Side-chain changes in a minibinder designed against a VapC family toxin

The target was a type II toxin-antitoxin system VapC family toxin from Actinomycetes.

Target sequence: MTKFVLHVSAALALVSDGIDVPARHELFAPSLLRSQLLSRLYEAVRSGDLSADDAQNRMARFRRLPIRLLGDSVLQRTAWRIADRLDLDSTYDAEYLALTQLQGDALVTLDARLAAAAEGLVRIAGIDELRG

Starting binder sequence: NIDYIEEYEKLIKALIEKAREKGISLEPFEDDFDFMIDYAMDGPKPESLKRFEEIFKKLEEVLKQ

Modelled complex:
């Protein structure tokens, strides 16, 4: 059983393609994921890249994903230290890194900047590992 | 020893998850988690193994209560 932390870029890919995740994988994310996903789908509708109906369908798929959402002061403090140590512009990506470091096996992301910044701190996994 | 630290890391992650599931506060471990981040970035020091062992034992004790 592998514990994956799911970055918003990976969550978007899962709901876009309707990818089922095997029950042997546990999915975690910061509570922030919920807000980021909503905003990304809204922006896609506003830009004309996605219809409102498709966005609603993707939101429904997201709500069915067995993702455990976590957010407490410890996660926030750890994210602050990571963001400071890596000289990041904000703490948002660091929340995903913090969760991976404290209780995850790997971070799943399609964001190349995050993957590069995380090198050496956490294991990076691709979407294909979620299918296997 | 790096192998022993990796074992403690796995155990600590499992205990952190259990503490969250039981609603046990992890605020007392904030400095310990800062140490774990520094270890991941800076690599091992002579005291690293002992510090990981202490973090593990503190988590075990909190979970017994």

All structures were modeled, and the effects on binding are computed estimates that have not been tested by experiment.

The first trial, I16L, scored below the starting design. In the binder's first helix, I16 had packed against target residues L102 and Q103, whereas leucine only grazed L102. New hydrogen bonds from binder K13 to the backbone of target T100 and Q101 did not make up the difference. The two side chains are the same size, so the cause probably lay in shape, as leucine branches farther from the backbone.

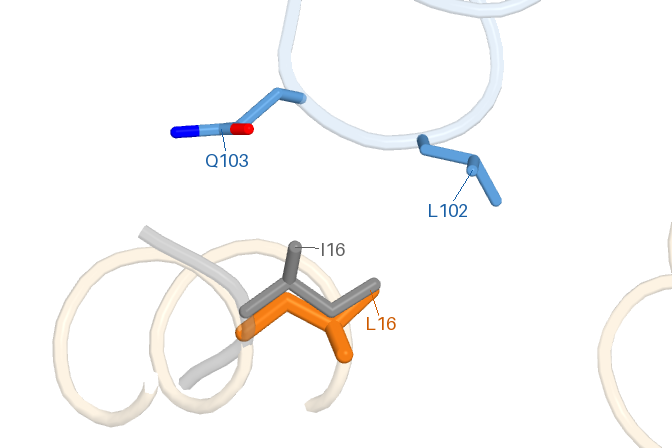
I16L beside target L102 and Q103, with the old side chain in gray, the new one in orange and target residues in blue. Throughout, dashed lines are the polar contacts of just the one model drawn; the description keeps to bonds found in a majority of the models.

E17N, also in the first helix, was predicted to be beneficial and was carried forward. The glutamate had formed salt bridges with target K3 and R68, but lay close to the like-charged target E26. Asparagine instead packed against K3 and hydrogen-bonded to both the backbone and the side chain of target Q103. Relief of the repulsion, together with these short-range bonds, plausibly outweighed the lost salt bridges.

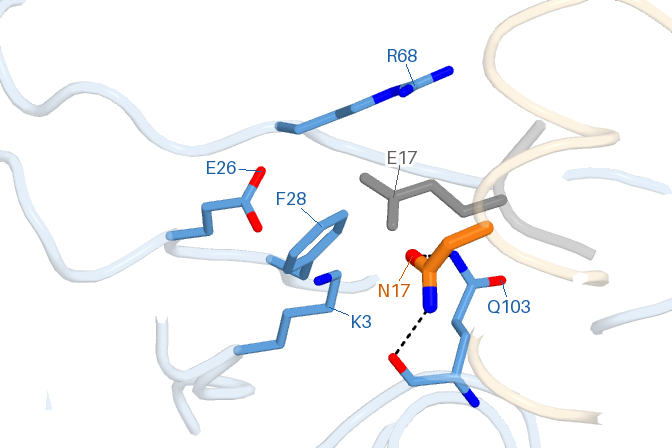
E17N with target K3, E26, R68 and Q103.

R20H/E27D/D38H scored far below the best design so far, and the binder could not be placed reliably on the target. Binder R20 had packed against target L70, paired with D72 and hydrogen-bonded to Q103. Binder E27, in a loop, had bonded to target S73, while D38, in the second helix, had paired with target R81 and R85. Removing two charges and shortening the loop side chain may have disturbed all these sites, but the effects could not be separated.

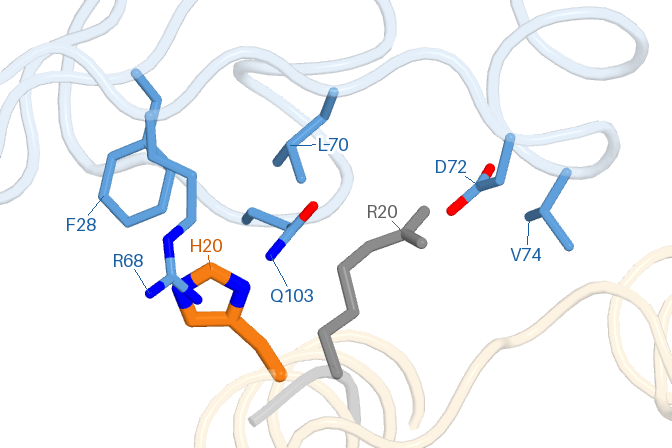
R20H with target L70, D72 and Q103.

F33R/I37P/A40P was predicted to be strongly deleterious and yielded no dependable model of the complex. In the binder's second helix, F33 had rested on target V74 and L102, and I37 on T78, R81, I82 and Q101, while A40 made only marginal contact. The mutations put a charge against a hydrophobic patch and two prolines into a helix, any of which could have been disruptive.

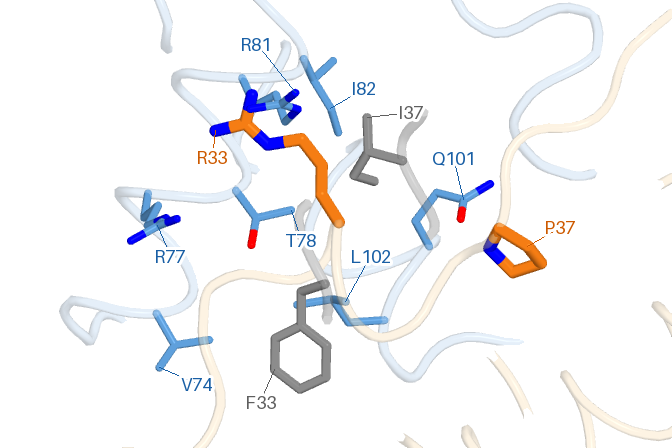
F33R/I37P, superposed on the earlier design's pose, with target V74, T78, R81, I82 and L102.

A neutral effect was predicted for E30L, which was not kept. Binder E30, in the second helix, had both packed against target R77 and formed a salt bridge with it. Leucine retained the packing and also reached target V74, so added hydrophobic contact appeared to offset the lost charge pair.

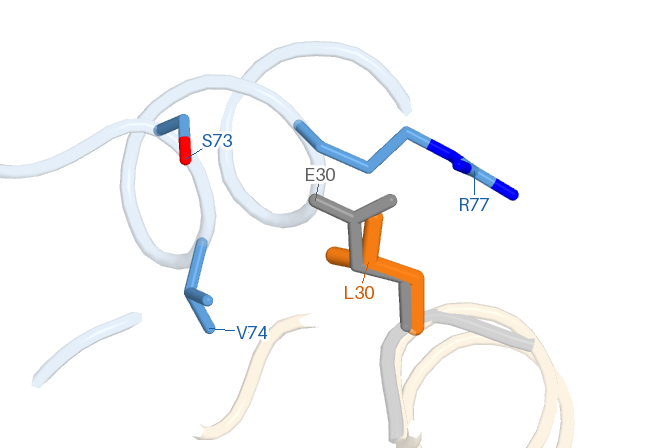
E30L with target S73, V74 and R77.

With I16S, the design scored far below the best design so far, and its position on the target became uncertain. Serine is small and polar, and probably could not replace the packing of isoleucine against target L102 and Q103. As the only mutation in this trial, it pointed to a need for nonpolar bulk at binder position 16.

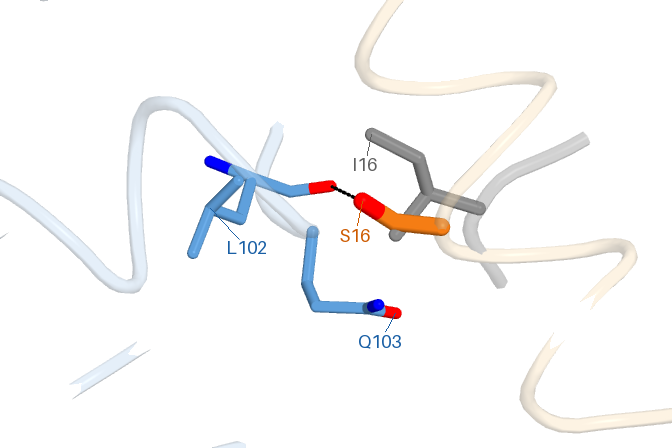
I16S with target L102 and Q103.

L26I, in the loop between the binder's first two helices, scored level with the best design so far and was left out. Leucine had only brushed target V74, whereas isoleucine packed against it, as did the neighboring binder residue E27. This closer contact brought no predicted advantage, for reasons the contacts did not reveal.

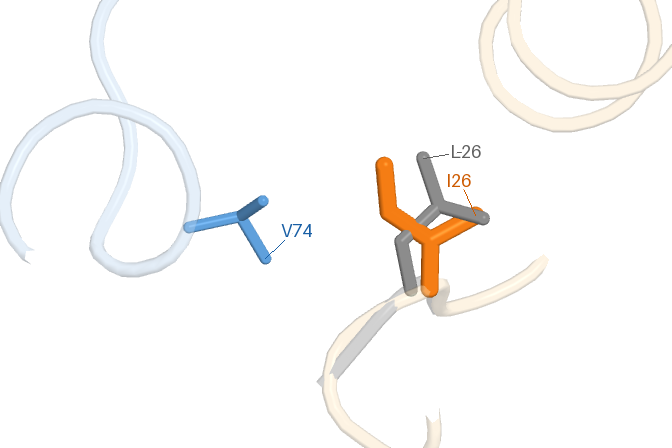
L26I beside target V74.

I16V was predicted to be neutral and was not adopted in this trial. Valine preserved the packing against target Q103 but not that against L102. Set beside the leucine and serine variants, this suggested that the site favored a hydrophobic side chain branched at the beta carbon, as both isoleucine and valine are.

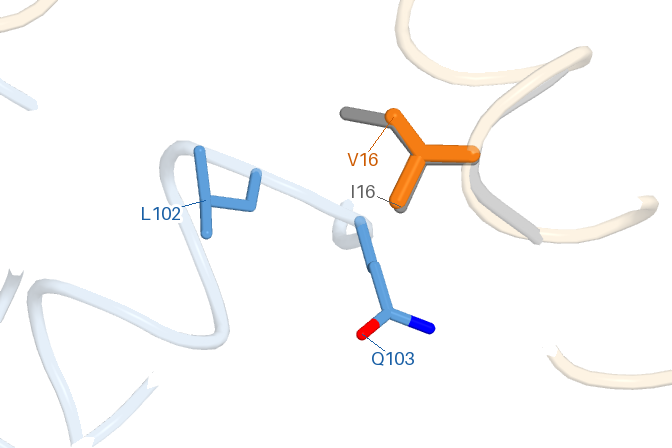
I16V with target L102 and Q103.

The prediction for K13L was deleterious. From the binder's first helix, the lysine had hydrogen-bonded to the backbone of target T100 and G104 and packed against Q103. Leucine packed against Q103 and G104 but could form no side-chain hydrogen bonds, and binder R20 also lost its contact with target L70. The lysine's amino group probably mattered because it could satisfy exposed backbone carbonyls near the end of a target helix.

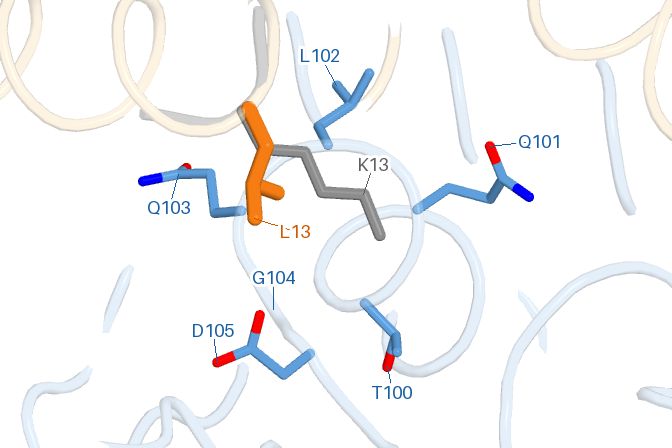
K13L with target T100, Q103 and G104.

E9L/N17F/I37Y scored far below the best design so far, leaving no trustworthy binding geometry. Binder E9 had made no persistent contact with the target, but the other two positions lay in the interface. Phenylalanine could not reproduce the hydrogen bonds of N17 to target Q103, and tyrosine may have been too large for the space that I37 occupied among target T78, R81, I82 and Q101. The trial did not distinguish these explanations.

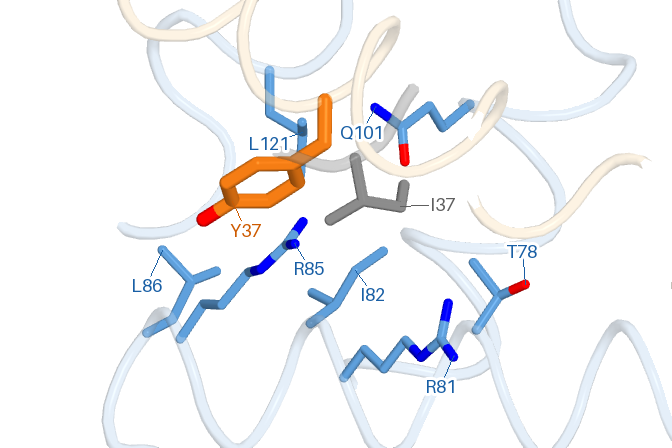
I37Y with target T78, R81, I82 and Q101.

For I24Y/I37W/D38E, the predicted effect was strongly deleterious. Binder loop position 24 had no lasting target contact before or after. Tryptophan at 37 kept target I82 but exchanged T78, R81 and Q101 for R85 and L121, and glutamate at 38 paired with R81 while losing R85. Binder I16 also lost its packing against target L102, as did M41 against I82. The pattern suggested that the large ring had unsettled the fit, although its effect was not isolated.

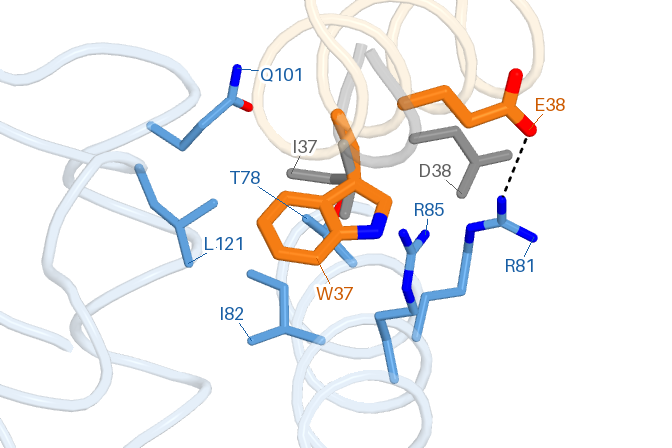
I37W/D38E with target T78, R81, I82, R85, Q101 and L121.

R20M/M36I/M41W also scored far below the best design so far. Methionine at 20 packed against target D72, L75 and Q103, but without the arginine's salt bridge and hydrogen bond. In the second helix, I36 sat more closely against target L102 than methionine had, and W41 met the same target residues as M41, namely I82, R85, L86 and L121. Elsewhere, binder E21 gained contact with target R68, while binder E27 lost its bond to S73 and I37 its packing against R81. Lost polar bonds or crowding by tryptophan may have been responsible.

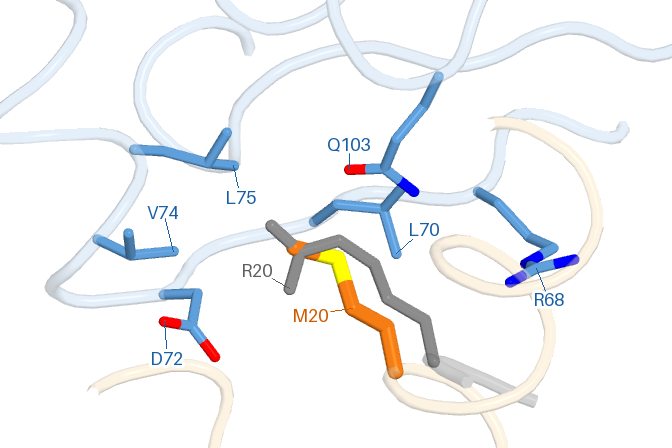
R20M with target L70, D72, L75 and Q103.

I16V/R20Y/M41I scored above the best design so far and replaced it. V16 packed against target L102, and Y20 traded the salt bridge with target D72 for a hydrogen bond while packing against D72 and Q103. I41 retained target R85 and L86 but gave up I82 and L121. Binder K13 gained packing against target G104, and binder D34 lost its salt bridge to R81. Since I16V alone had been neutral, the gain probably came from the other mutations or from the combination. Tyrosine may have suited its site by offering both a rigid packing surface and a hydroxyl for the aspartate.

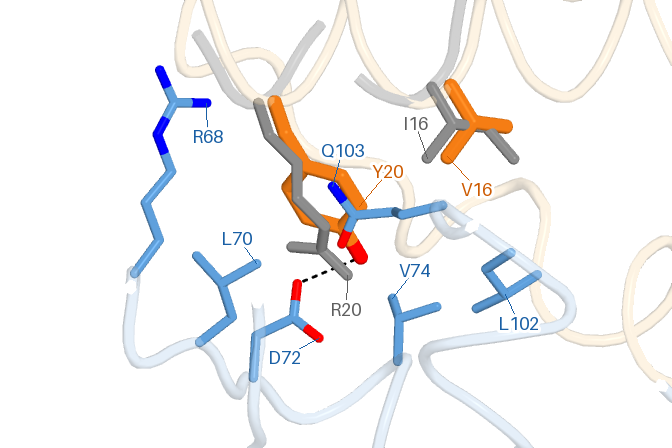
I16V/R20Y with target D72, L102 and Q103.

K13E/Y20R/E30K was predicted to be strongly deleterious, and no reliable arrangement of the two proteins emerged. Glutamate at 13 could not donate the lysine's hydrogen bonds to the backbone of target T100 and G104, and lysine at 30 would have replaced attraction to target R77 with repulsion. Y20R removed the ring from target D72 and Q103, but restored a residue that earlier designs had accommodated. The charge reversals were therefore the likelier causes, though neither was tested alone.

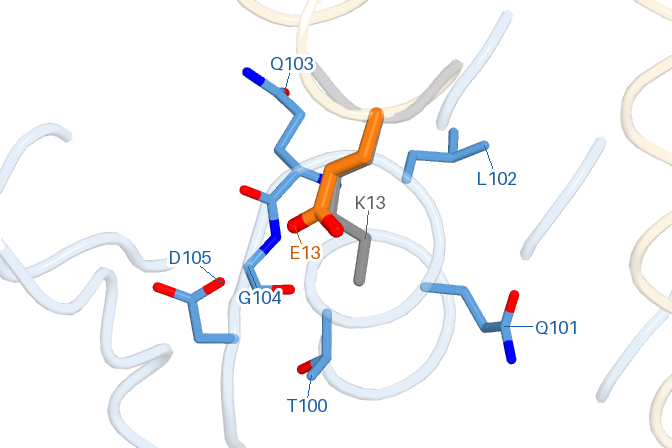
K13E, superposed on the earlier design's pose, with target T100, Q103 and G104.

I41V scored about the same as the best design so far, so isoleucine was retained. The shorter valine still packed against target R85 but no longer reached L86, which implied that the L86 contact contributed little to predicted binding in this design.

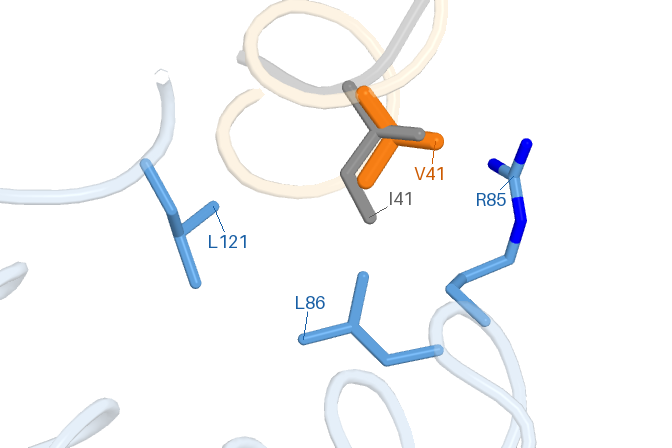
I41V with target R85, L86 and L121.

E47G, in the binder's third helix, was predicted to be neutral and was not taken up. Neither glutamate nor glycine made sustained contact with the target, consistent with a position outside the interface.

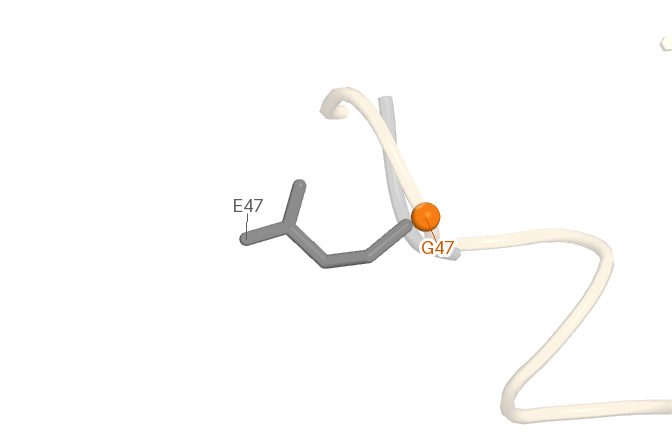
E47G, with no target residue near enough to be shown.

The best design overall carried I16V/E17N/R20Y/M41I. It scored above the starting design, and its interface was modeled with confidence.

Final binder sequence: NIDYIEEYEKLIKALVNKAYEKGISLEPFEDDFDFMIDYAIDGPKPESLKRFEEIFKKLEEVLKQ

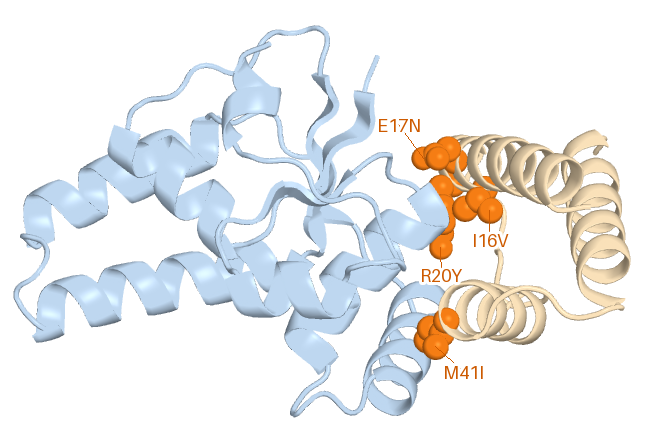
The final complex, with the target in pale blue, the binder in pale orange and the side chains that differ from the start as orange spheres.

Taken together, the predictions favored a binder whose first helix engaged the target around L102, Q103 and G104. This called for lysine at binder position 13 to bond to the target backbone, isoleucine or valine at 16 for packing, and a small neutral amide at 17 to bond to Q103 without repelling target E26. At 20, the favored designs had a hydrogen-bond donor for target D72, with tyrosine in the best of them.

In the second helix, the favored designs placed hydrophobic side chains beside acidic ones. Binder F33 covered target V74 and L102, I37 lay among T78, R81, I82 and Q101, and isoleucine or valine at 41 rested on R85. Binder E30, D31 and D34 paired with target R77, D38 with R81 and R85, and D42 with R85, although leucine served equally well at 30. The predictions argued directly against leucine or serine at 16 and leucine at 13. With less certainty, because these were tried only in combination, they also argued against large aromatics at 17, 37 or 41, arginine at 33, prolines in the second helix, and charge reversal at 13 or 30.